# Substitutions in a minibinder against the protease Prp

The target was the ribosomal processing cysteine protease Prp from Lachnospiraceae.

Target sequence: MIRVTVTKHHGTYTQLVCDGHAGFAEYGSDIVCAACSMLILNTINGLDAITHTKMDVQSEESGHIEVTFREELNDREMVLLDAMILGLTQVRKEYGNSYLKFYIKEV

Starting binder sequence: SDFEEIANFLAEQLLDDPKILFGQLVSLRAVVQLARQKDPNISEKVEKKLSEKIKEVNKVADDPEAIKEIKKEVKEIVKELNQ

Predicted structure:
């Protein structure tokens, strides 16, 4: 199971934490795990290359990813993160809640 | 638009690894879906074509030539968003 937590403050995202594994289902488990991880990594890559976002990224071999945004996100950066969230939500709907737990925290 | 710029960037970054490509296509479709939420005049044609390609990646993951053809087709699909 992958757990993704996104933190918001004053209407913009401030932190993203991804932890765990998609699980051990025989069918499609590798592609589901890869899809969730790649959605997050593709978003981080876009924030770095397109918007040059000021962020701290920790990525471990265990699959733990932690991103802290140092400044308030602009509209383009918000599009990238909103797209990531929509993509994760669609993967969860298609493959079920047992592979992905998704949380948004308001602070 | 920001959606078109982001979609074009993502389409230029497509890789041959089917696990990576699957995630890249889901990201790309999500960008198009957000664009349609903000502007309902945007055709659902691009989103539907991307959904079909996402399904194809899963079916042909063991066929490198089919994967390369999917990448080529996706780049053409994204050009439709810009027009």
């Amino acid at each position: 199971m992958i757990r993704v937590t996104v933190t918001k403050h004053h209407g913009t995202y401030t932190q993203l934490v991804c932890d765990g594994h998609a699980g051990f289902a025989e069918y499609g488990s590798d592609i589901v795990c890869a899809a969730c991880s790649m959605l997050i990594l593709n978003t981080i890559n876009g924030l770095d290359a397109i918007t040059h976002t000021k962020m701290d990224v920790q990525s471990e071999e265990s699959g733990h990813i932690e991103v802290t945004f140092r400044e308030e996100l602009n509209d383009r950066e918000m599009v990238l993160l909103d797209a990531m969230i929509l993509g994760l939500t669609q993967v969860r709907k298609e493959y079920g809640n047992s592979y992905l737990k998704f949380y948004i925290k308001e602070v | 638009s920001d959606f078109e710029e982001i979609a074009n960037f993502l389409a230029e970054q497509l890789l041959d690894d089917p696990k990576i490509l699957f995630g890249q296509l889901v990201s790309l479709r999500a960008v198009v879906q957000l664009a349609r939420q903000k502007d309902p005049n945007i055709s659902e044609k691009v989103e539907k074509k991307l959904s079909e390609k996402i399904k194809e990646v899963n079916k042909v993951a063991d066929d490198p030539e089919a994967i390369k053809e999917i990448k080529k087709e996706v780049k053409e699909i994204v050009k439709e968003l810009n027009q």

All structures and effects described here were predicted by computation, and none was measured experimentally.

## The helical interface and its edges

The first candidate carried L to W at position 10, in binder helix 1, and when this was modeled the complex was stabilized. Whereas L10 had made no consistent contact, W10 lay against target N42 and L80 and formed a hydrogen bond to the N42 backbone. The indole probably helped by combining a longer nonpolar reach with a hydrogen bond donor. Binder S27 also gained a hydrogen bond to target N42, while binder R29 lost its bond to target Q90. This candidate became the current lead.

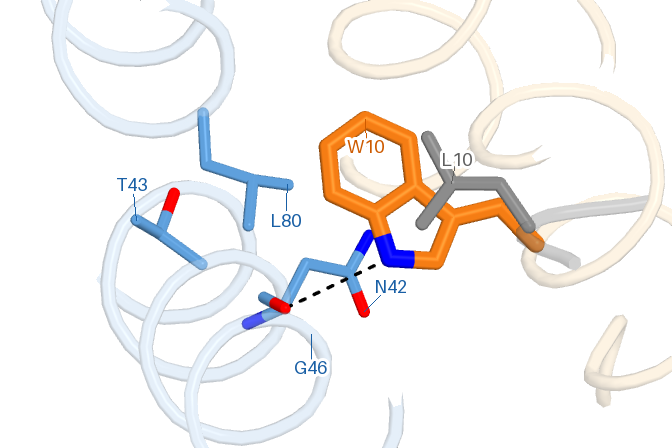
L to W at position 10 beside target N42, T43, G46 and L80, with the old side chain gray, the new one orange and target residues blue. Each close-up shows one of several predicted models, with close polar atoms joined by dashes; a bond that most other predictions lack is treated as absent in the text.

With E to R at position 5, S to Q at position 27 and Q to N at position 33, the binder was predicted to rank far below the current lead. In the lead, E5 formed a salt bridge with target R76, S27 bonded to target N42, and Q33 grazed target L86 and Q90. The candidate could not be placed reliably on the target, so its contacts were unknown and no single substitution could be blamed.

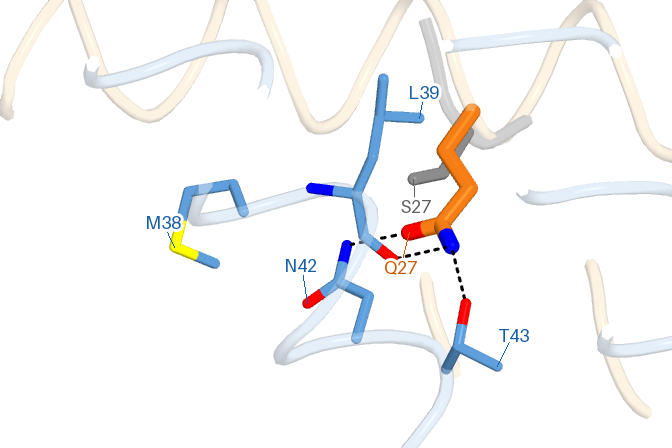
S to Q at position 27, with target M38, L39, N42 and T43.

The binder with Q to R at position 33 was a weaker predicted hit than the current lead. R33, in helix 2, replaced a glancing contact with packing and a hydrogen bond at target Q90. However, binder K19, F22 and V26 lost contact with target A34, Y95 and G87, respectively, which may have outweighed the local gain.

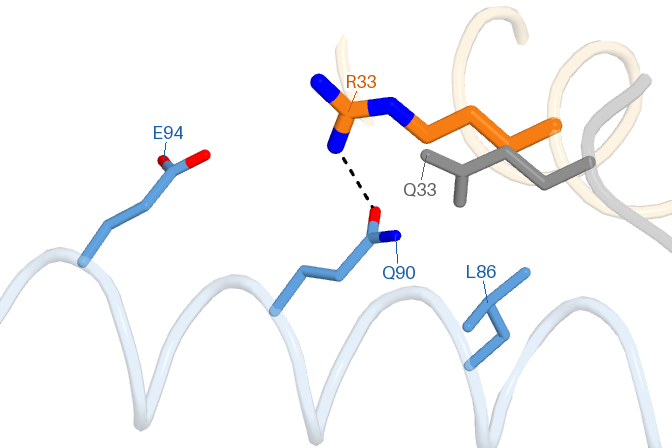
Q to R at position 33, with target L86, Q90 and E94.

Substituting K to Y at position 19, in helix 2, left predicted binding essentially where it was. K19 had formed a salt bridge with D30 in a target loop and rested against target A34. Y19 kept the A34 contact and traded the charge pair for packing against target I31, apparently an even exchange. The lead retained K19.

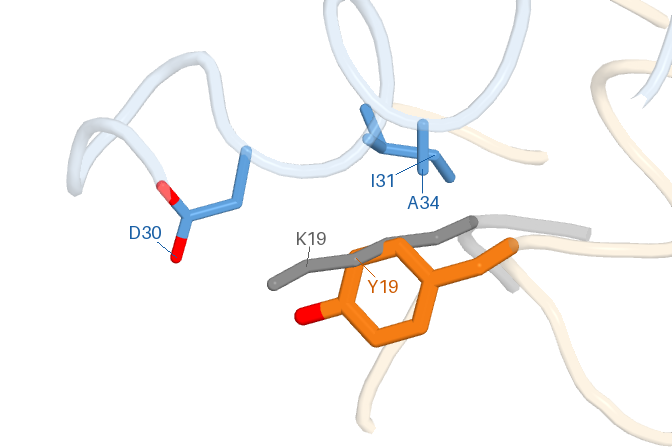
K to Y at position 19, with target D30, I31 and A34.

The form with I to V at position 6 was predicted to grip the target far less tightly. I6, in helix 1, had reached target V79 and L80, whereas the shorter V6 reached only L80. Binder K19 and V26 also parted from target A34 and G87, respectively. So large a cost for one carbon suggested that this nonpolar patch needed to be closely filled.

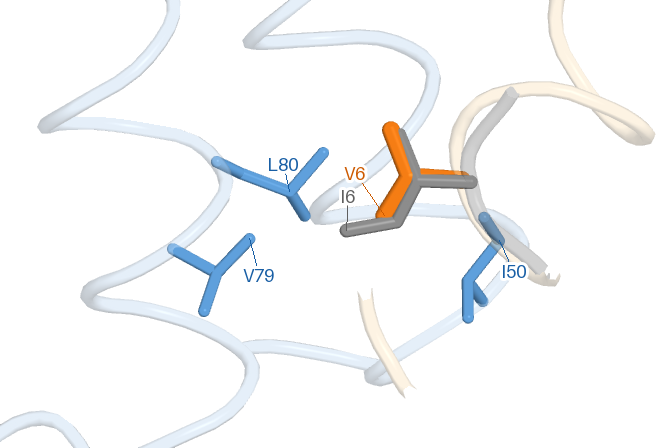
I to V at position 6, with target I50, V79 and L80.

When S to A at position 27, L to G at position 34 and I to L at position 54 were made together, expected binding fell sharply. A27 touched target L39 and N42 but lacked the hydroxyl that had bonded to N42. G34 only skimmed target L86, where L34 had covered target V79, D82 and A83. Position 54, in helix 3, made no lasting contact with either side chain. The lost bond, the lost packing and the low helix propensity of glycine were all plausible causes, but could not be separated.

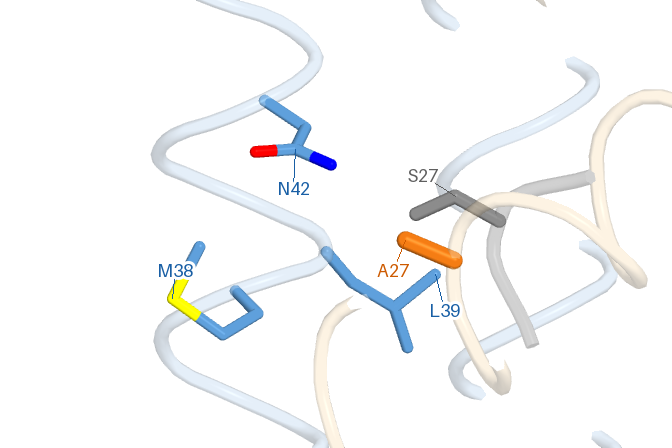
S to A at position 27, with target M38, L39 and N42.

When E to R at position 5 was modeled alone, the complex was strongly destabilized. No reliable binding arrangement emerged, so the contacts of R5 could not be described. The substitution removed the acidic partner of target R76 and presumably brought like charges together. It could by itself have accounted for the poor result of the earlier triple substitution that contained it.

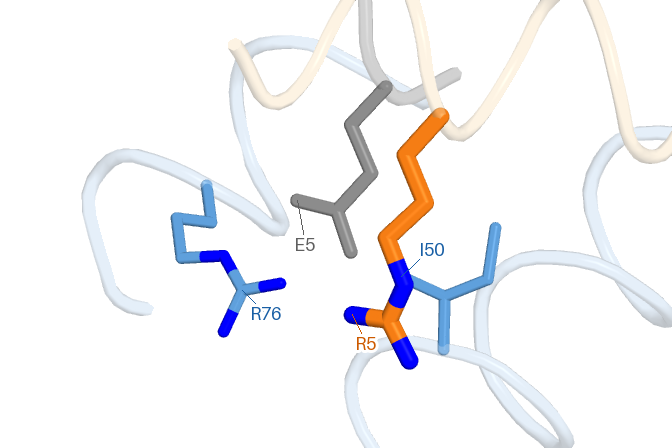
E to R at position 5, with target I50 and R76.

## Nonpolar side chains of binder helices 1 and 2

With F to M at position 22, the binder was predicted to rank alongside the current lead. The F22 ring, in helix 2, had met target I31, A35 and Y95, while M22 met only I31. A flexible nonpolar side chain thus seemed adequate here despite its smaller footprint. The lead kept F22.

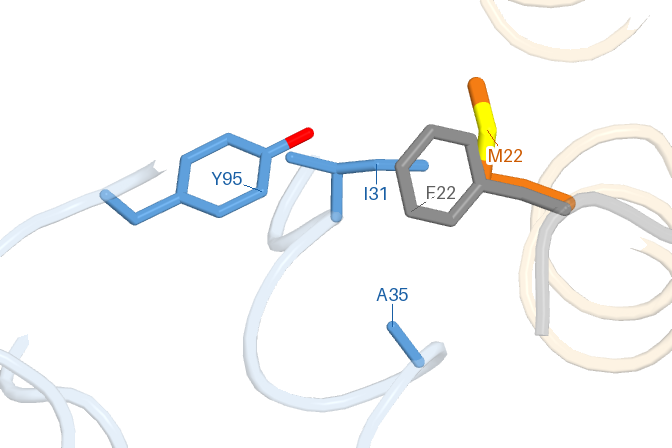
F to M at position 22, with target I31, A35 and Y95.

The binder with V to L at position 31 was a stronger predicted hit and became the current lead. V31, in helix 2, had scarcely reached target A83, but L31 settled against it, probably filling space beside that small side chain. Elsewhere, binder I6 gained target I50, binder V26 exchanged target G87 for A35, and binder K19 and F22 loosened from target A34 and Y95, respectively.

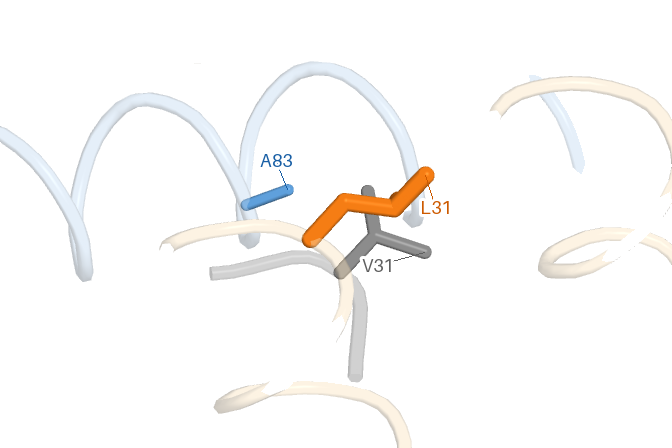
V to L at position 31, with target A83.

Substituting L to W at position 34 pushed predicted binding steeply downward. W34 preserved the leucine's contacts with target V79, D82 and A83 and added L86, but binder F3 lost its hold on target V79. The bulky ring may have crowded the region where both binder helices met the target, so that touching more residues did not give a better fit.

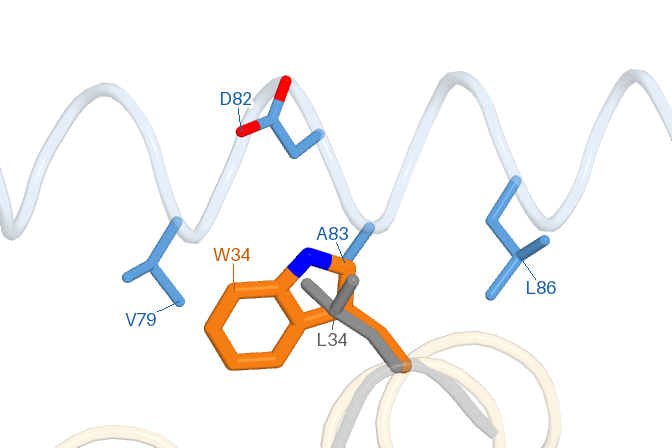
L to W at position 34, with target V79, D82, A83 and L86.

The form with F to M at position 9, Q to N at position 13 and Q to N at position 24 was predicted to hold the target much less tightly. F9 had spanned target N45, A49 and I50, of which M9 retained only N45. The shorter N13 lost the hydrogen bond to target N45, and N24 exchanged packing against target M38 for a bond to target N42. The salt bridge from binder E5 to target R76 also disappeared, as did the contact of W10 with target L80. Helix 1 appeared less well seated, although no single substitution could be held responsible.

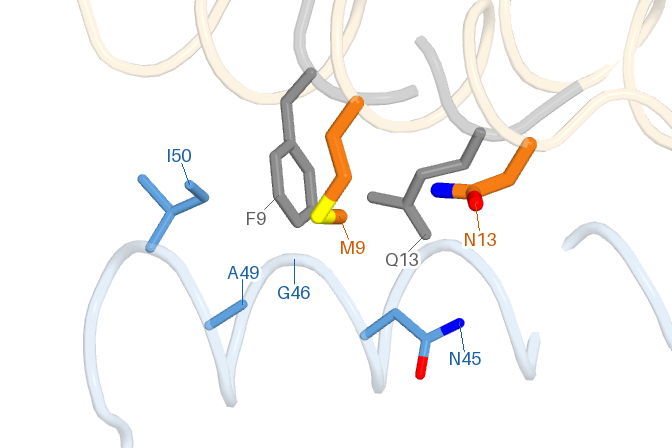
F to M at position 9 and Q to N at position 13, with target N45, G46, A49 and I50.

## The target loop from G28 to D30

When K to Y at position 19 was made again, now in the lead carrying L31, expected binding stayed put. Here K19 only brushed target A34, and Y19 lay against target D30 and I31. The added contact brought no evident benefit, and the lead was unchanged.

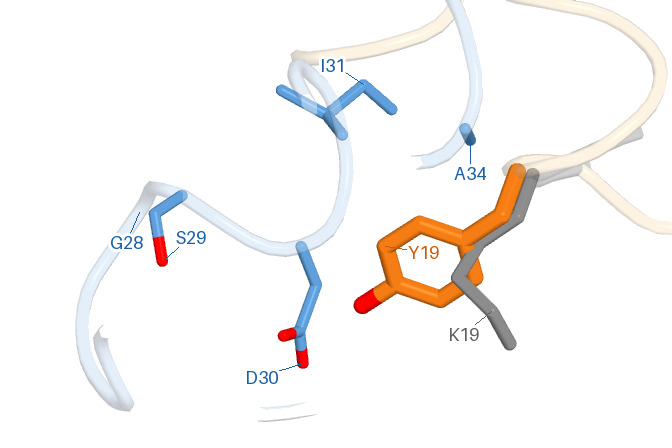
K to Y at position 19, with target G28, S29, D30, I31 and A34.

When K to Y at position 19 was modeled together with V to I at position 60 and A to R at position 61, the complex was stabilized. In place of the marginal contact of K19, Y19 ran along target G28, S29, D30 and A34 and formed a hydrogen bond to the D30 backbone. Positions 60 and 61, in a binder loop, had no persistent target contact before or after. Because Y19 alone had been neutral, the loop substitutions may have acted indirectly, but the contacts did not show how. All three entered the current lead.

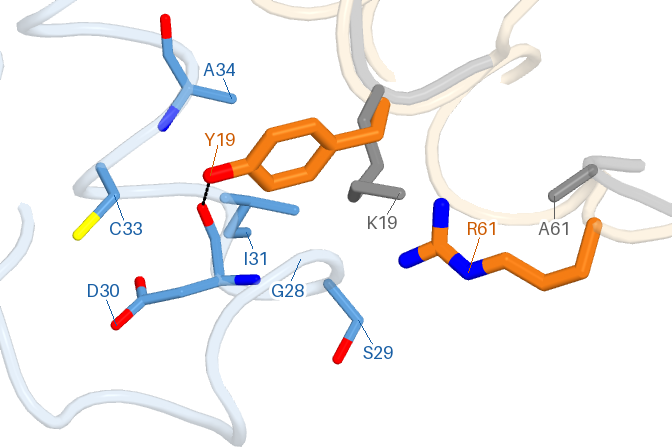
K to Y at position 19 and A to R at position 61, with target G28, S29, D30, I31, C33 and A34.

With Y to T at position 19, Q to R at position 33 and R to K at position 36, the binder was predicted to rank above the current lead, which it replaced. The smaller T19 bonded to the backbone of target G28 instead of D30 and nestled against target S29 and I31. R33 again turned a light touch on target Q90 into packing and a hydrogen bond, while position 36 remained out of regular contact. Binder V26 lost target L39. Since R33 alone had been unfavorable in an earlier lead, the gain could be assigned only to the combination.

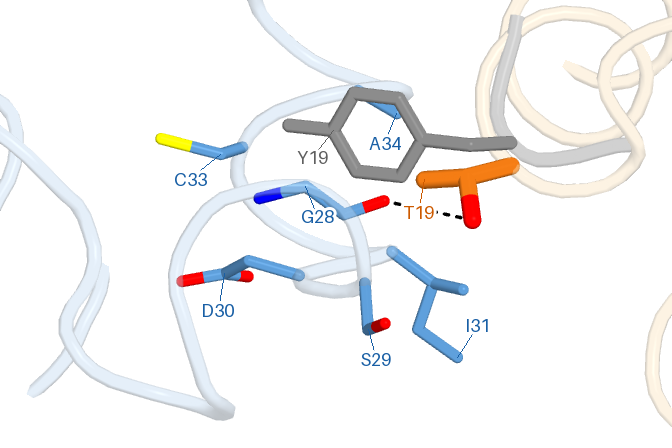
Y to T at position 19, with target G28, S29, D30, I31, C33 and A34.

## The target surface from I31 to I50

The binder with S to N at position 27 was a weaker predicted hit than the current lead. S27 had contacted target L39 and N42 and formed a hydrogen bond to the latter. N27 extended the packing to target M38 but lost that bond. A small hydroxyl appeared to suit this site, consistent with the poor results of the multiple substitutions containing A27 or Q27.

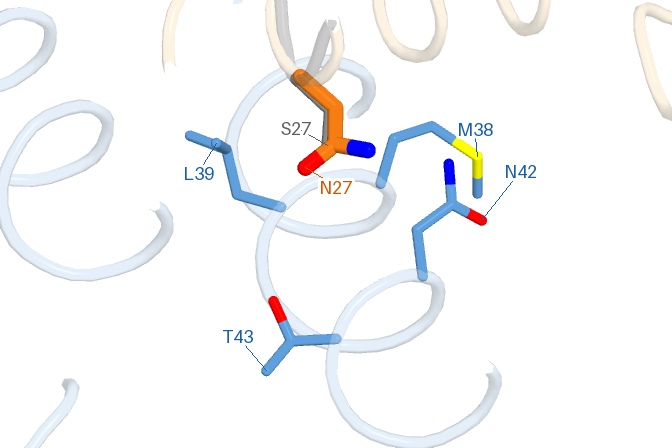
S to N at position 27, with target M38, L39, N42 and T43.

Substituting F to L at position 9 drove predicted binding far downward. L9 kept target I50 but no longer reached target N45 or A49, and a new contact between binder E5 and target I50 did not compensate. Like M9 before it, leucine seemed unable to cover the surface spanned by the flat aromatic ring.

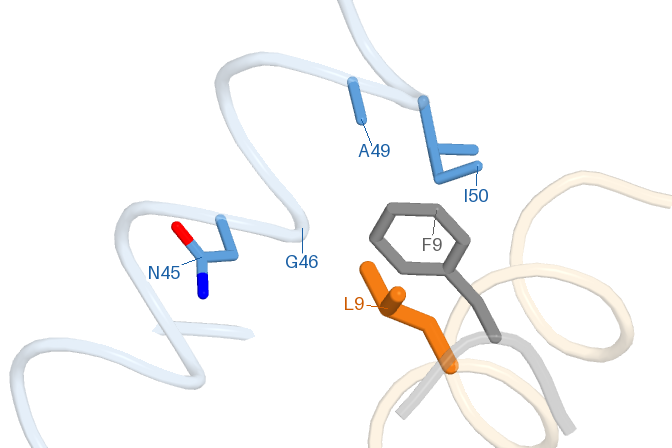
F to L at position 9, with target N45, G46, A49 and I50.

The form with I to L at position 20, G to A at position 23 and R to K at position 33 was predicted to grip the target far more loosely. L20 met target A35, whereas I20 had grazed target M38. A23, like G23, made only faint contacts, and K33 lost the interaction with target Q90. The binder shifted on the target, separating its W10, Q13 and F22 from target L80, N45 and I31, respectively. The added methyl at position 23 may have wedged the helices apart, but it was not tested alone.

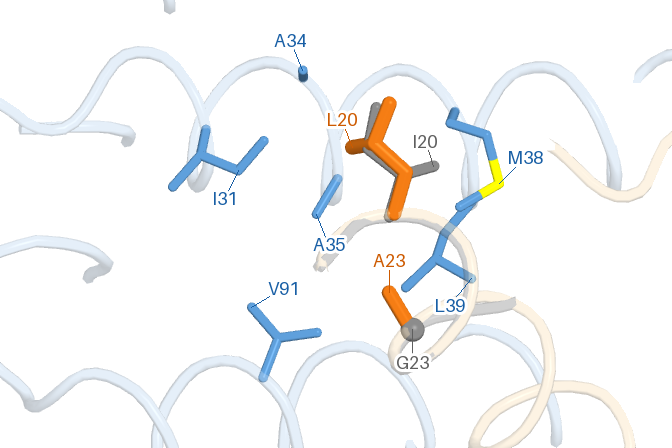
G to A at position 23 and I to L at position 20, with the old binder superposed on the new pose beside target I31, A34, A35, M38, L39 and V91.

## The complete interface

The best design overall was the candidate that introduced T19, and it was predicted to bind far better than the starting binder. It differed from the start by W10, T19, L31, R33, K36, I60 and R61.

Final binder sequence: SDFEEIANFWAEQLLDDPTILFGQLVSLRALVRLAKQKDPNISEKVEKKLSEKIKEVNKIRDDPEAIKEIKKEVKEIVKELNQ

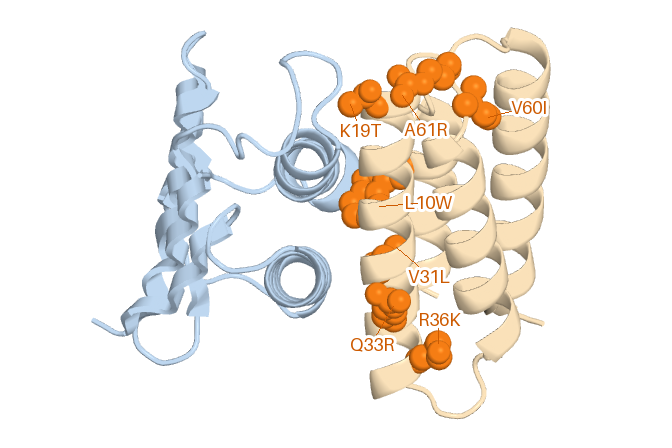
The whole final complex, with the target pale blue, the binder pale orange and the side chains that differ from the start as orange spheres.

On binder helix 1, the predictions favored an acidic residue at position 5 facing target R76, isoleucine at 6 against target I50 and L80, and an aromatic ring at 9 across target N45, A49 and I50. They also favored tryptophan at 10, which joined packing with a bond to the target N42 backbone.

On helix 2, they favored a small hydroxyl at 27 for target N42 and leucines at 31 and 34 around target A83. Position 22 accepted either phenylalanine or methionine. Position 19 was also tolerant, and the improved combinations gave it a hydroxyl-bearing residue that bonded to the target loop backbone. Support for binder Q13, G23 and R33 came only from combined substitutions.

The predictions disfavored a positive charge at binder position 5, smaller side chains at 6 or 9, loss of the hydrogen bond at 27, and a bulky ring at 34. Added contacts were not enough in themselves, and side chains appeared to do best when they matched the space and polarity of their site.